The target is methylated-DNA--protein-cysteine methyltransferase from Betaproteobacteria.

Target sequence: MSSALPPLPMTDDSVFTPIPTRWDAVLDLPFGRLGLRCTTERVLALEYLPASTPAQAPASALGREVQAQLQAYCHDPDHRFDLPLDDVGTIFQRRVWALLRAIPRGRTLRYGEAAAQLGSAARAVGQACAANPFAPVVPCHRIVARAGLGGFAHSTDAQGELLRIKRWLLQHEGAMA

Starting minibinder: MTLKEKYYEYMKEYWKKKSDDFSEDDLKDFYDFLNENFSGENQSTKDYLYRRFKIYLFYFKNL

In silico complex, binder last:
């Protein structure tokens, strides 16, 4: 357990700008809707969106490449992503995200196991997973609770969509039945 | 207090909860907080903050 208070969740000052965040694409994938923000050269964000979010085709070459690689992954869980992700995150967040990318397809770690490898605490790892700006390319779905997905039995419909996406990804990867 | 300061104080207090105290009722409380502190011209920001809060709650409930 860390001897310091864990980092505050969500400290990104950009959320308080007056201009709404726009998506450069909203990809319609087998696991659900995925929002993309990108420049011509960098992927800035990949975020799970509600299933009701209208699909929006990518208009840029990078956006179309992101779509193609995600479609390839959805057909073949061994697809290796090769995308120019933006260089963001605290040192700790980047350590967590690097650990996630090192978890092989078909494998998982528990939050406590990941925390032990990082010299940290499960809550801090959970915060970094929630802050992951590139899901599922950075595969936060590969870290699970001690009870696995069975521990989500108390989720309401409001949170059930994230559970369904996580279950789809893990089943697709052969990490659960 | 500015909106940013109100949000940070809310999240600071929220982060103090023990693991077993995170609840889906927290979504309703957070939505009420957003509505009380944002006007209609900030709806996109409220929607984004609410979505991010749902993600944080998902992870915090399921550690």
């Amino acid at each position: 357990m860390s001897s310091a208070l864990p980092p505050l969740p969500m400290t990104d000052d950009s959320v308080f700008t007056p201009i709404p965040t726009r998506w450069d694409a909203v990809l319609d994938l087998p696991f659900g809707r995925l929002g993309l923000r990108c420049t011509t050269e960098r992927v800035l964000a990949l975020e799970y969106l509600p299933a009701s979010t209208p699909a929006q085709a990518p208009a840029s070459a990078l956006g179309r490449e992101v779509q193609a690689q995600l479609q390839a992954y959805c057909h073949d869980p061994d697809h290796r992503f090769d995308l120019p992700l933006d260089d963001v995150g605290t040192i700790f967040q980047r350590r967590v995200w690097a650990l996630l990318r090192a978890i092989p397809r078909g494998r998982t770690l528990r939050y406590g196991e990941a925390a032990a490898q990082l010299g940290s605490a499960a809550r801090a790892v959970g915060q970094a997973c929630a802050a992951n700006p590139f899901a599922p390319v950075v595969p936060c779905h590969r870290i699970v609770a001690r009870a696995g997905l069975g521990g989500f039995a108390h989720s309401t419909d409001a949170q059930g969509e994230l559970l369904r996406i996580k279950r789809w990804l893990l089943q697709h990867e052969g990490a659960m039945a | 207090m500015t909106l940013k300061e109100k949000y940070y104080e809310y999240m600071k207090e929220y982060w103090k909860k023990k693991s077993d105290d995170f609840s889906e009722d927290d979504l309703k409380d957070f939505y009420d907080f957003l509505n009380e502190n944002f006007s209609g011209e900030n709806q996109s920001t409220k929607d984004y903050l609410y979505r991010r809060f749902k993600i944080y709650l998902f992870y915090f409930k399921n550690l």

All structures here were computed, and every outcome comes from scoring those predicted interfaces rather than from measurement.

The first mutant, Phe60Met, scored above the starting design. In the binder's third helix, Phe60 had rested against the target's Pro9 and Gln127. Methionine kept Gln127 and traded Pro9 for Gly126, so a flexible chain may have fitted this stretch of target helix better than a rigid ring. Elsewhere, the binder's Phe38 and Ser44 reached the target's Phe16 and Thr21, respectively. The change was kept.

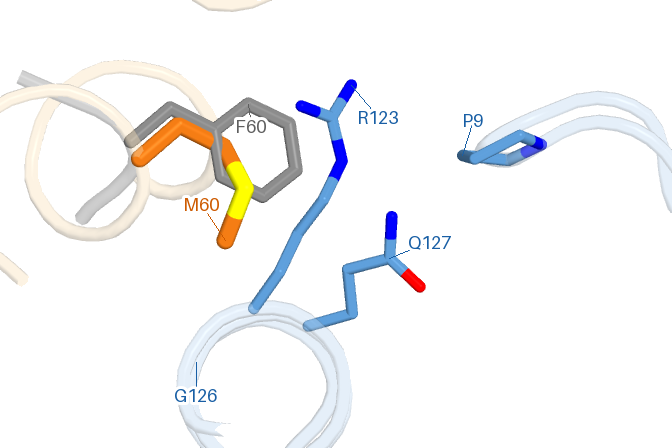
Phe60Met beside target Pro9, Arg123, Gly126 and Gln127, with the old side chain gray, the new one orange and target residues blue. Here and below, any dashes link polar atoms that lie close in one sampled model; some don't hold up in repeat predictions, and the text doesn't count them.

Arg52Leu + Tyr59Arg was predicted to weaken binding greatly and was discarded. In the third helix, Arg52 had touched the target's Met10 and hydrogen-bonded to its Ala130 backbone, while Tyr59 lay against target Tyr111, Cys129, Ala130 and Cys140. The mutant could not be placed reliably on the target. Leucine cannot make that side-chain hydrogen bond, and arginine brings charge to a largely nonpolar patch, so either change could have been responsible.

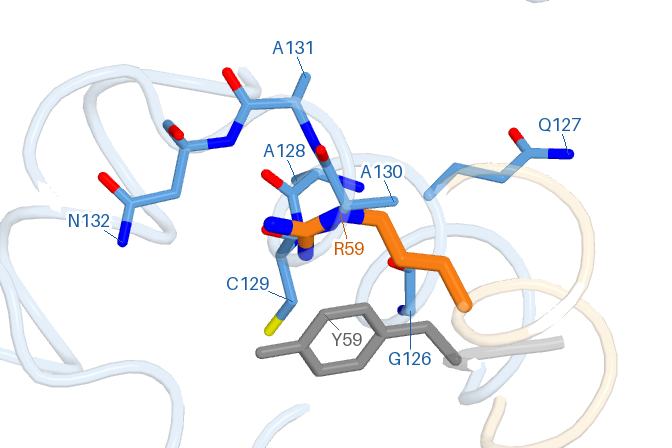
Tyr59Arg, with the mutant laid onto the earlier design's pose, near target residues Gly126 through Asn132.

For Trp15Tyr + Ser44Phe, the predicted effect was positive. Trp15, in the first helix, had touched the target's Leu8, whereas tyrosine found no consistent partner. In the third helix, position 44 moved from target Thr21 to Met10, a natural neighbor for a phenyl ring. The binder repositioned, losing its Lys4 salt bridge to target Asp13 but bringing its Phe33 against target Gln127, Ala130 and Ala131. Added nonpolar contact may explain the gain, and both changes were carried forward.

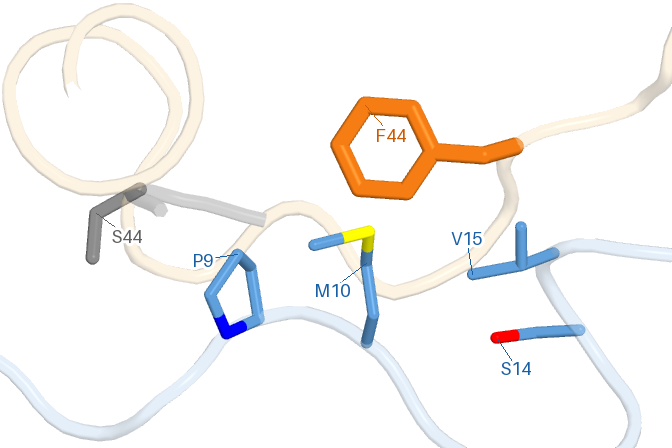
Ser44Phe, with the old binder laid onto the new pose, near target Pro9, Met10, Ser14 and Val15.

Leu3Asp + Gly40Arg scored level with the best design so far and was not kept. Leu3, in the first helix, had only grazed the target's Leu8 and Met10, and aspartate similarly grazed Pro9. In a binder loop, arginine brushed target Ala4, Leu5 and Pro6, where glycine had made no lasting contact. Both positions seemed too peripheral for the new charges to matter.

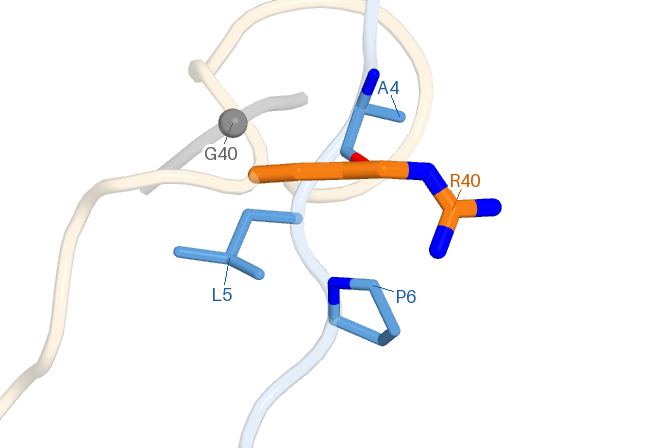
Gly40Arg beside target Ala4, Leu5 and Pro6.

Gln43Gly + Lys54Arg, both in the third helix, was predicted to be neutral and was set aside. Gln43 had no regular partner, and glycine only skimmed the target's Pro9 and Ile19. Arginine leaned on target Ala158 just as lysine had, as might be expected when one long, positive side chain replaces another.

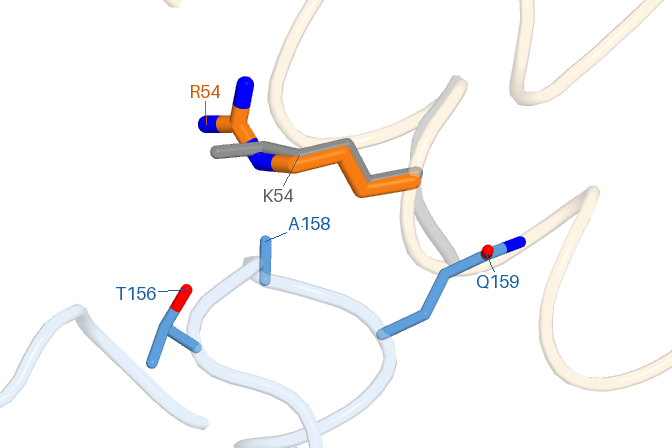
Lys54Arg beside target Thr156, Ala158 and Gln159.

Asp21Met + Asp47Trp scored far below the best design so far and was dropped. The loop residue Asp21 had touched the target's Thr156, a contact methionine did not maintain. In the third helix, tryptophan reached target Leu49 and Pro50, where aspartate had been unengaged. However, the binder moved, and its Phe33 left target Gln127, Ala130 and Ala131. The bulky ring may have gained its contacts at the expense of the overall fit, though the two changes were not separated.

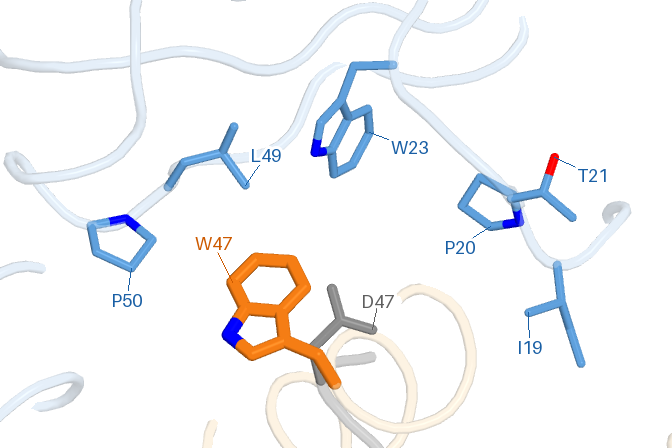
Asp47Trp among target Ile19, Pro20, Thr21, Trp23, Leu49 and Pro50.

Tyr8Glu had no clear predicted effect and was not adopted. Neither side chain at this first-helix position held a consistent target contact. The binder's Phe33 again lost its three partners, while its Ser19 and Phe22 engaged target Arg123 and its Lys4 reached target Phe16. Losing the Phe33 contacts was therefore not necessarily costly.

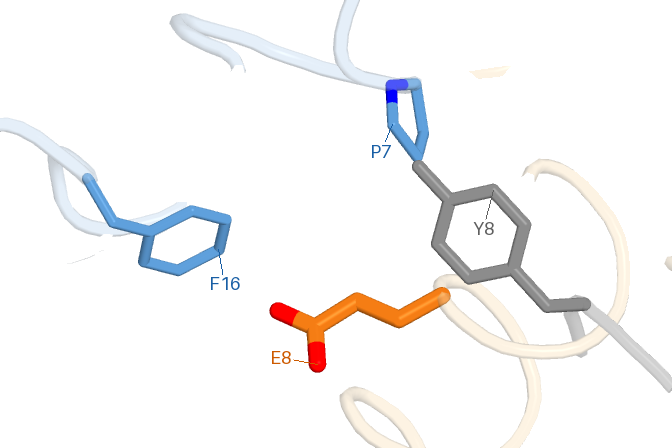
Tyr8Glu, with the old binder laid onto the new pose, near target Pro7 and Phe16.

Tyr10Arg + Leu63Gln was predicted to be deleterious and was discarded. Position 10, in the first helix, went from no stable contact to a faint one with the target's Asp12. At the binder's C-terminus, leucine had nestled against target Tyr111, Ala122 and Arg123, and glutamine retained only the first two. A polar amide may suit that patch less well, although the binder also moved and lost the salt bridge from its Arg51 to target Glu47.

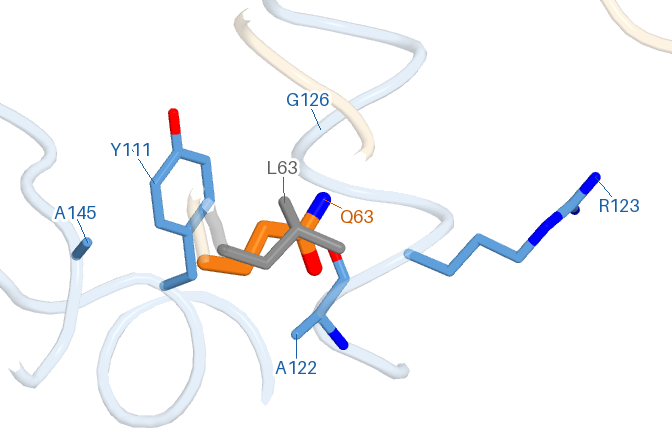
Leu63Gln among target Tyr111, Ala122, Arg123, Gly126 and Ala145.

Glu41Gln + Lys46His scored about the same as the best design so far, which stayed in place. Loop position 41 had no lasting target contact in either form. In the third helix, histidine met the target's Leu5 and Pro18, where lysine had no partner. The binder's Arg51 lost its salt bridge to target Glu47 here too, so gains and losses may have cancelled.

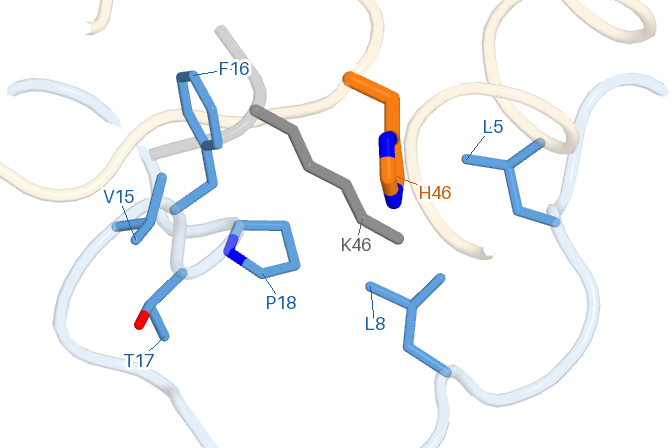
Lys46His near target Leu5, Leu8 and Val15 through Pro18.

Phe38Leu + Lys54Glu was predicted to strengthen binding. At loop position 38, leucine preserved phenylalanine's contact with the target's Ala131. Glu54 stayed against target Ala158 and added hydrogen bonds to Gln159 through both backbone and side chain. As the binder resettled, its Phe58 formed a backbone hydrogen bond with target Gly151, and its Asp21 reached target Phe152. Glutamate can accept hydrogen bonds, unlike the lysine and arginine side chains tried here, which may have helped, but its contribution was not isolated. Both changes were retained.

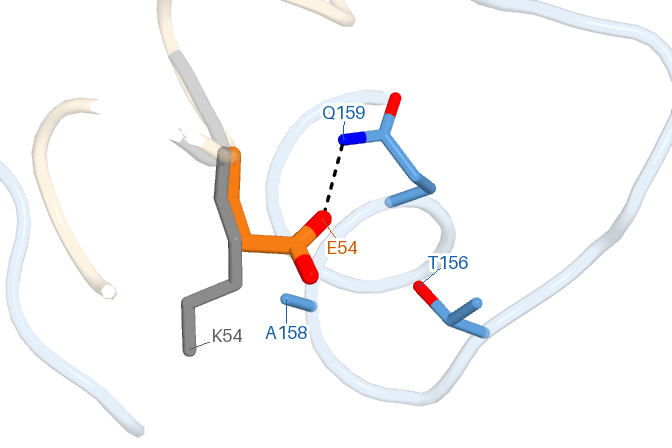
Lys54Glu beside target Thr156, Ala158 and Gln159.

The predicted effect of Leu3Ala + Tyr59Phe was negligible, and neither change was kept. Alanine lightly touched the target's Pro9, Met10 and Ser14, where leucine had no firm contact. Phe59 preserved tyrosine's contacts with target Cys129, Ala130 and Cys140 and also reached Tyr111. Given the earlier arginine mutant, this suggested that the ring mattered here and the hydroxyl was dispensable.

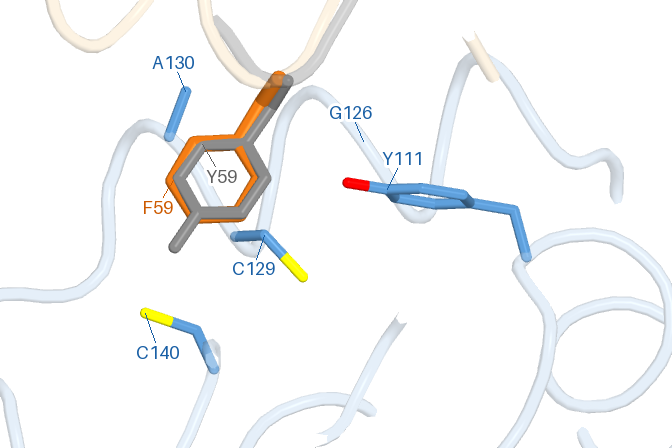
Tyr59Phe among target Tyr111, Gly126, Cys129, Ala130 and Cys140.

Ser39Gly + Phe58Met scored below the best design so far and was rejected. Loop position 39 gained only glancing contacts with the target's Val15 and Phe16. In the third helix, Phe58 had spanned target Gly150, Gly151, Gln159, Leu162, Leu163 and Lys166. Methionine reached just Phe152 and Leu162 and lacked the backbone hydrogen bond to Gly151. A narrow chain probably could not cover this surface as the broad ring had.

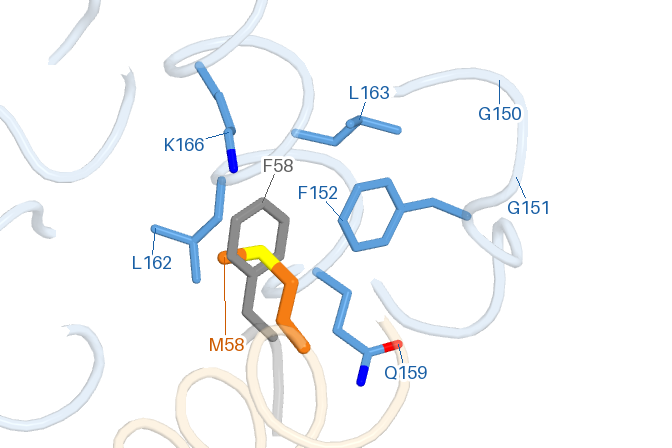
Phe58Met among target Gly150, Gly151, Phe152, Gln159, Leu162, Leu163 and Lys166.

Asp29Lys + Ser39Gly was predicted to be neutral and was not carried forward. In the second helix, Asp29 had formed a salt bridge with the target's Arg123, which the like-charged lysine only grazed. Position 39 had no steady partner before or after. The binder's Arg51 left target Glu47 for hydrogen bonds to the target backbone at Tyr48 and Leu49, perhaps compensating. Since Ser39Gly was tolerated here, Phe58Met became the likelier cause of the previous decline.

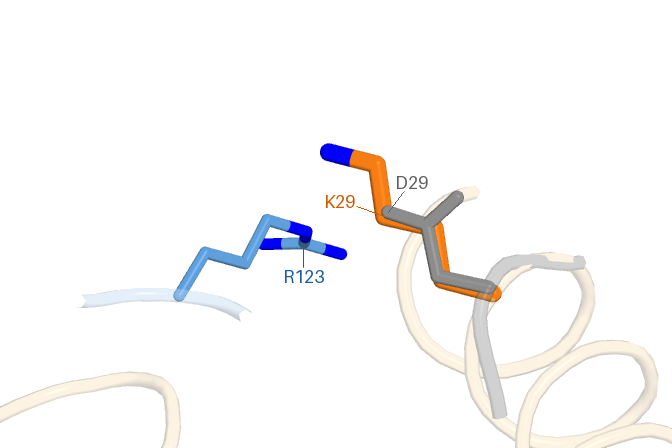
Asp29Lys beside target Arg123.

Asn42Leu + Phe58Met had a strongly negative predicted effect and was dropped. In a binder loop, leucine brushed the target's Phe16, where asparagine had been unengaged. Met58 held only target Leu162 and Leu163, and the binder's Glu54 lost a hydrogen bond to target Gln159. This again pointed to the missing ring, though the contacts did not explain why the decline was larger this time.

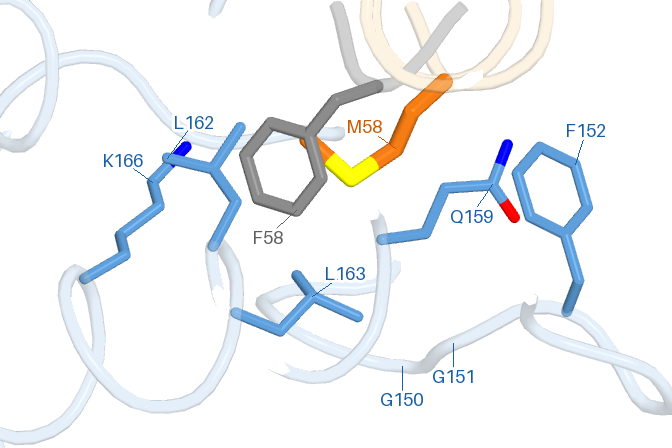
Phe58Met near target Gly150 through Phe152, Gln159, Leu162, Leu163 and Lys166.

Asp29Glu + Phe58Thr was predicted to weaken binding and was not kept. Glutamate preserved the salt bridge to the target's Arg123, while the small, polar threonine retained only target Leu162 and Leu163 from phenylalanine's wide footprint. With one change so conservative, lost coverage at position 58 was the more plausible cause.

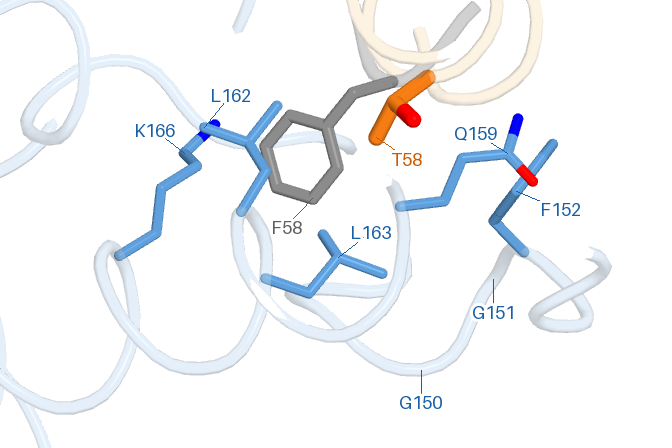
Phe58Thr among target Gly150, Gly151, Phe152, Gln159, Leu162, Leu163 and Lys166.

Lys4Gln + Tyr56Val scored above the best design so far. Lys4, in the first helix, had lacked a consistent partner, but glutamine lay against the target's Phe16 and Ile19 and hydrogen-bonded to the Ile19 backbone. In the third helix, Tyr56 had only skimmed target Arg123 and Ala130, and valine just skimmed Ala130. The binder adopted a different pose, so the gain could reflect the new hydrogen bond, the removal of a bulky ring, or both. The pair was kept.

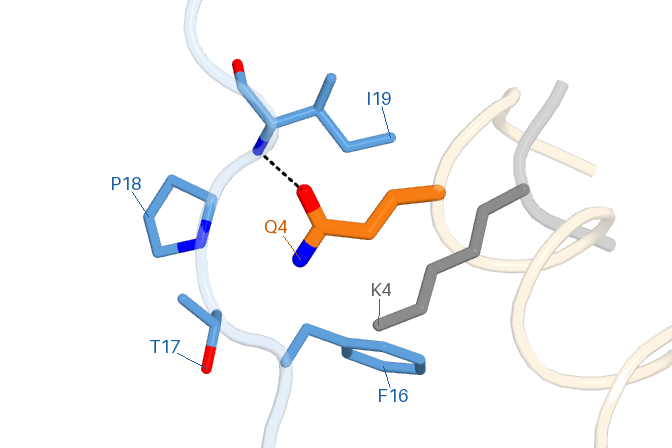
Lys4Gln, with the old binder laid onto the new pose, beside target Phe16, Thr17, Pro18 and Ile19.

Gln4His + Tyr8Asn, both in the first helix, made little predicted difference and was not adopted. Histidine maintained the contact and backbone hydrogen bond with the target's Ile19, exchanging Phe16 for Pro18. Tyr8 had by now been touching target Phe16 and hydrogen-bonding to the Thr17 backbone, whereas asparagine merely grazed Val15. Those tyrosine contacts were apparently not essential.

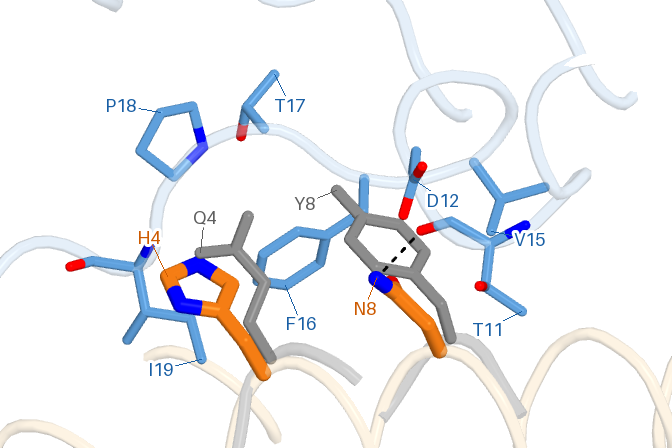
Gln4His + Tyr8Asn near target Thr11, Asp12 and Val15 through Ile19.

The best design overall carried Lys4Gln + Trp15Tyr + Phe38Leu + Ser44Phe + Lys54Glu + Tyr56Val + Phe60Met. It scored far above the starting design, with a confidently predicted interface.

Final sequence: MTLQEKYYEYMKEYYKKKSDDFSEDDLKDFYDFLNENLSGENQFTKDYLYRRFEIVLFYMKNL

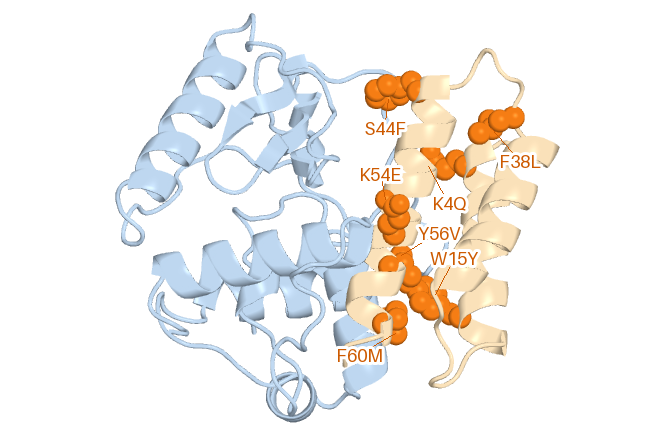
The whole final complex, with the target pale blue, the binder pale orange and side chains that differ from the start as orange spheres.

Against this target, the predictions favored a third helix anchored by two aromatic rings. Phe58 covered the target's Leu162, Leu163 and Lys166, while tyrosine or phenylalanine at 59 suited target Cys129, Ala130 and Cys140. Methionine at 60, against target Gly126 and Gln127, was the only improvement traced to a single change. Nonpolar side chains also appeared in the favored design at 63, beside target Tyr111 and Arg123, and at 44, where phenylalanine ended up against target Pro20 through Trp23.

Polar contacts surrounded these anchors. In the final model, the binder's Arg51 and Arg52 formed salt bridges with target Glu161 and Glu47, respectively, and both hydrogen-bonded to target backbone. Glutamate at 54 sat by target Ala158 and Gln159, and either glutamine or histidine at 4 could hydrogen-bond to the target's Ile19 backbone.

The predictions most consistently disfavored replacing the ring at 58. With less certainty, because each came paired with another change, they argued against arginine at 59, leucine at 52, glutamine at 63 and tryptophan at 47. Extra contacts at the fringe, as at 40 and 46, brought no predicted benefit.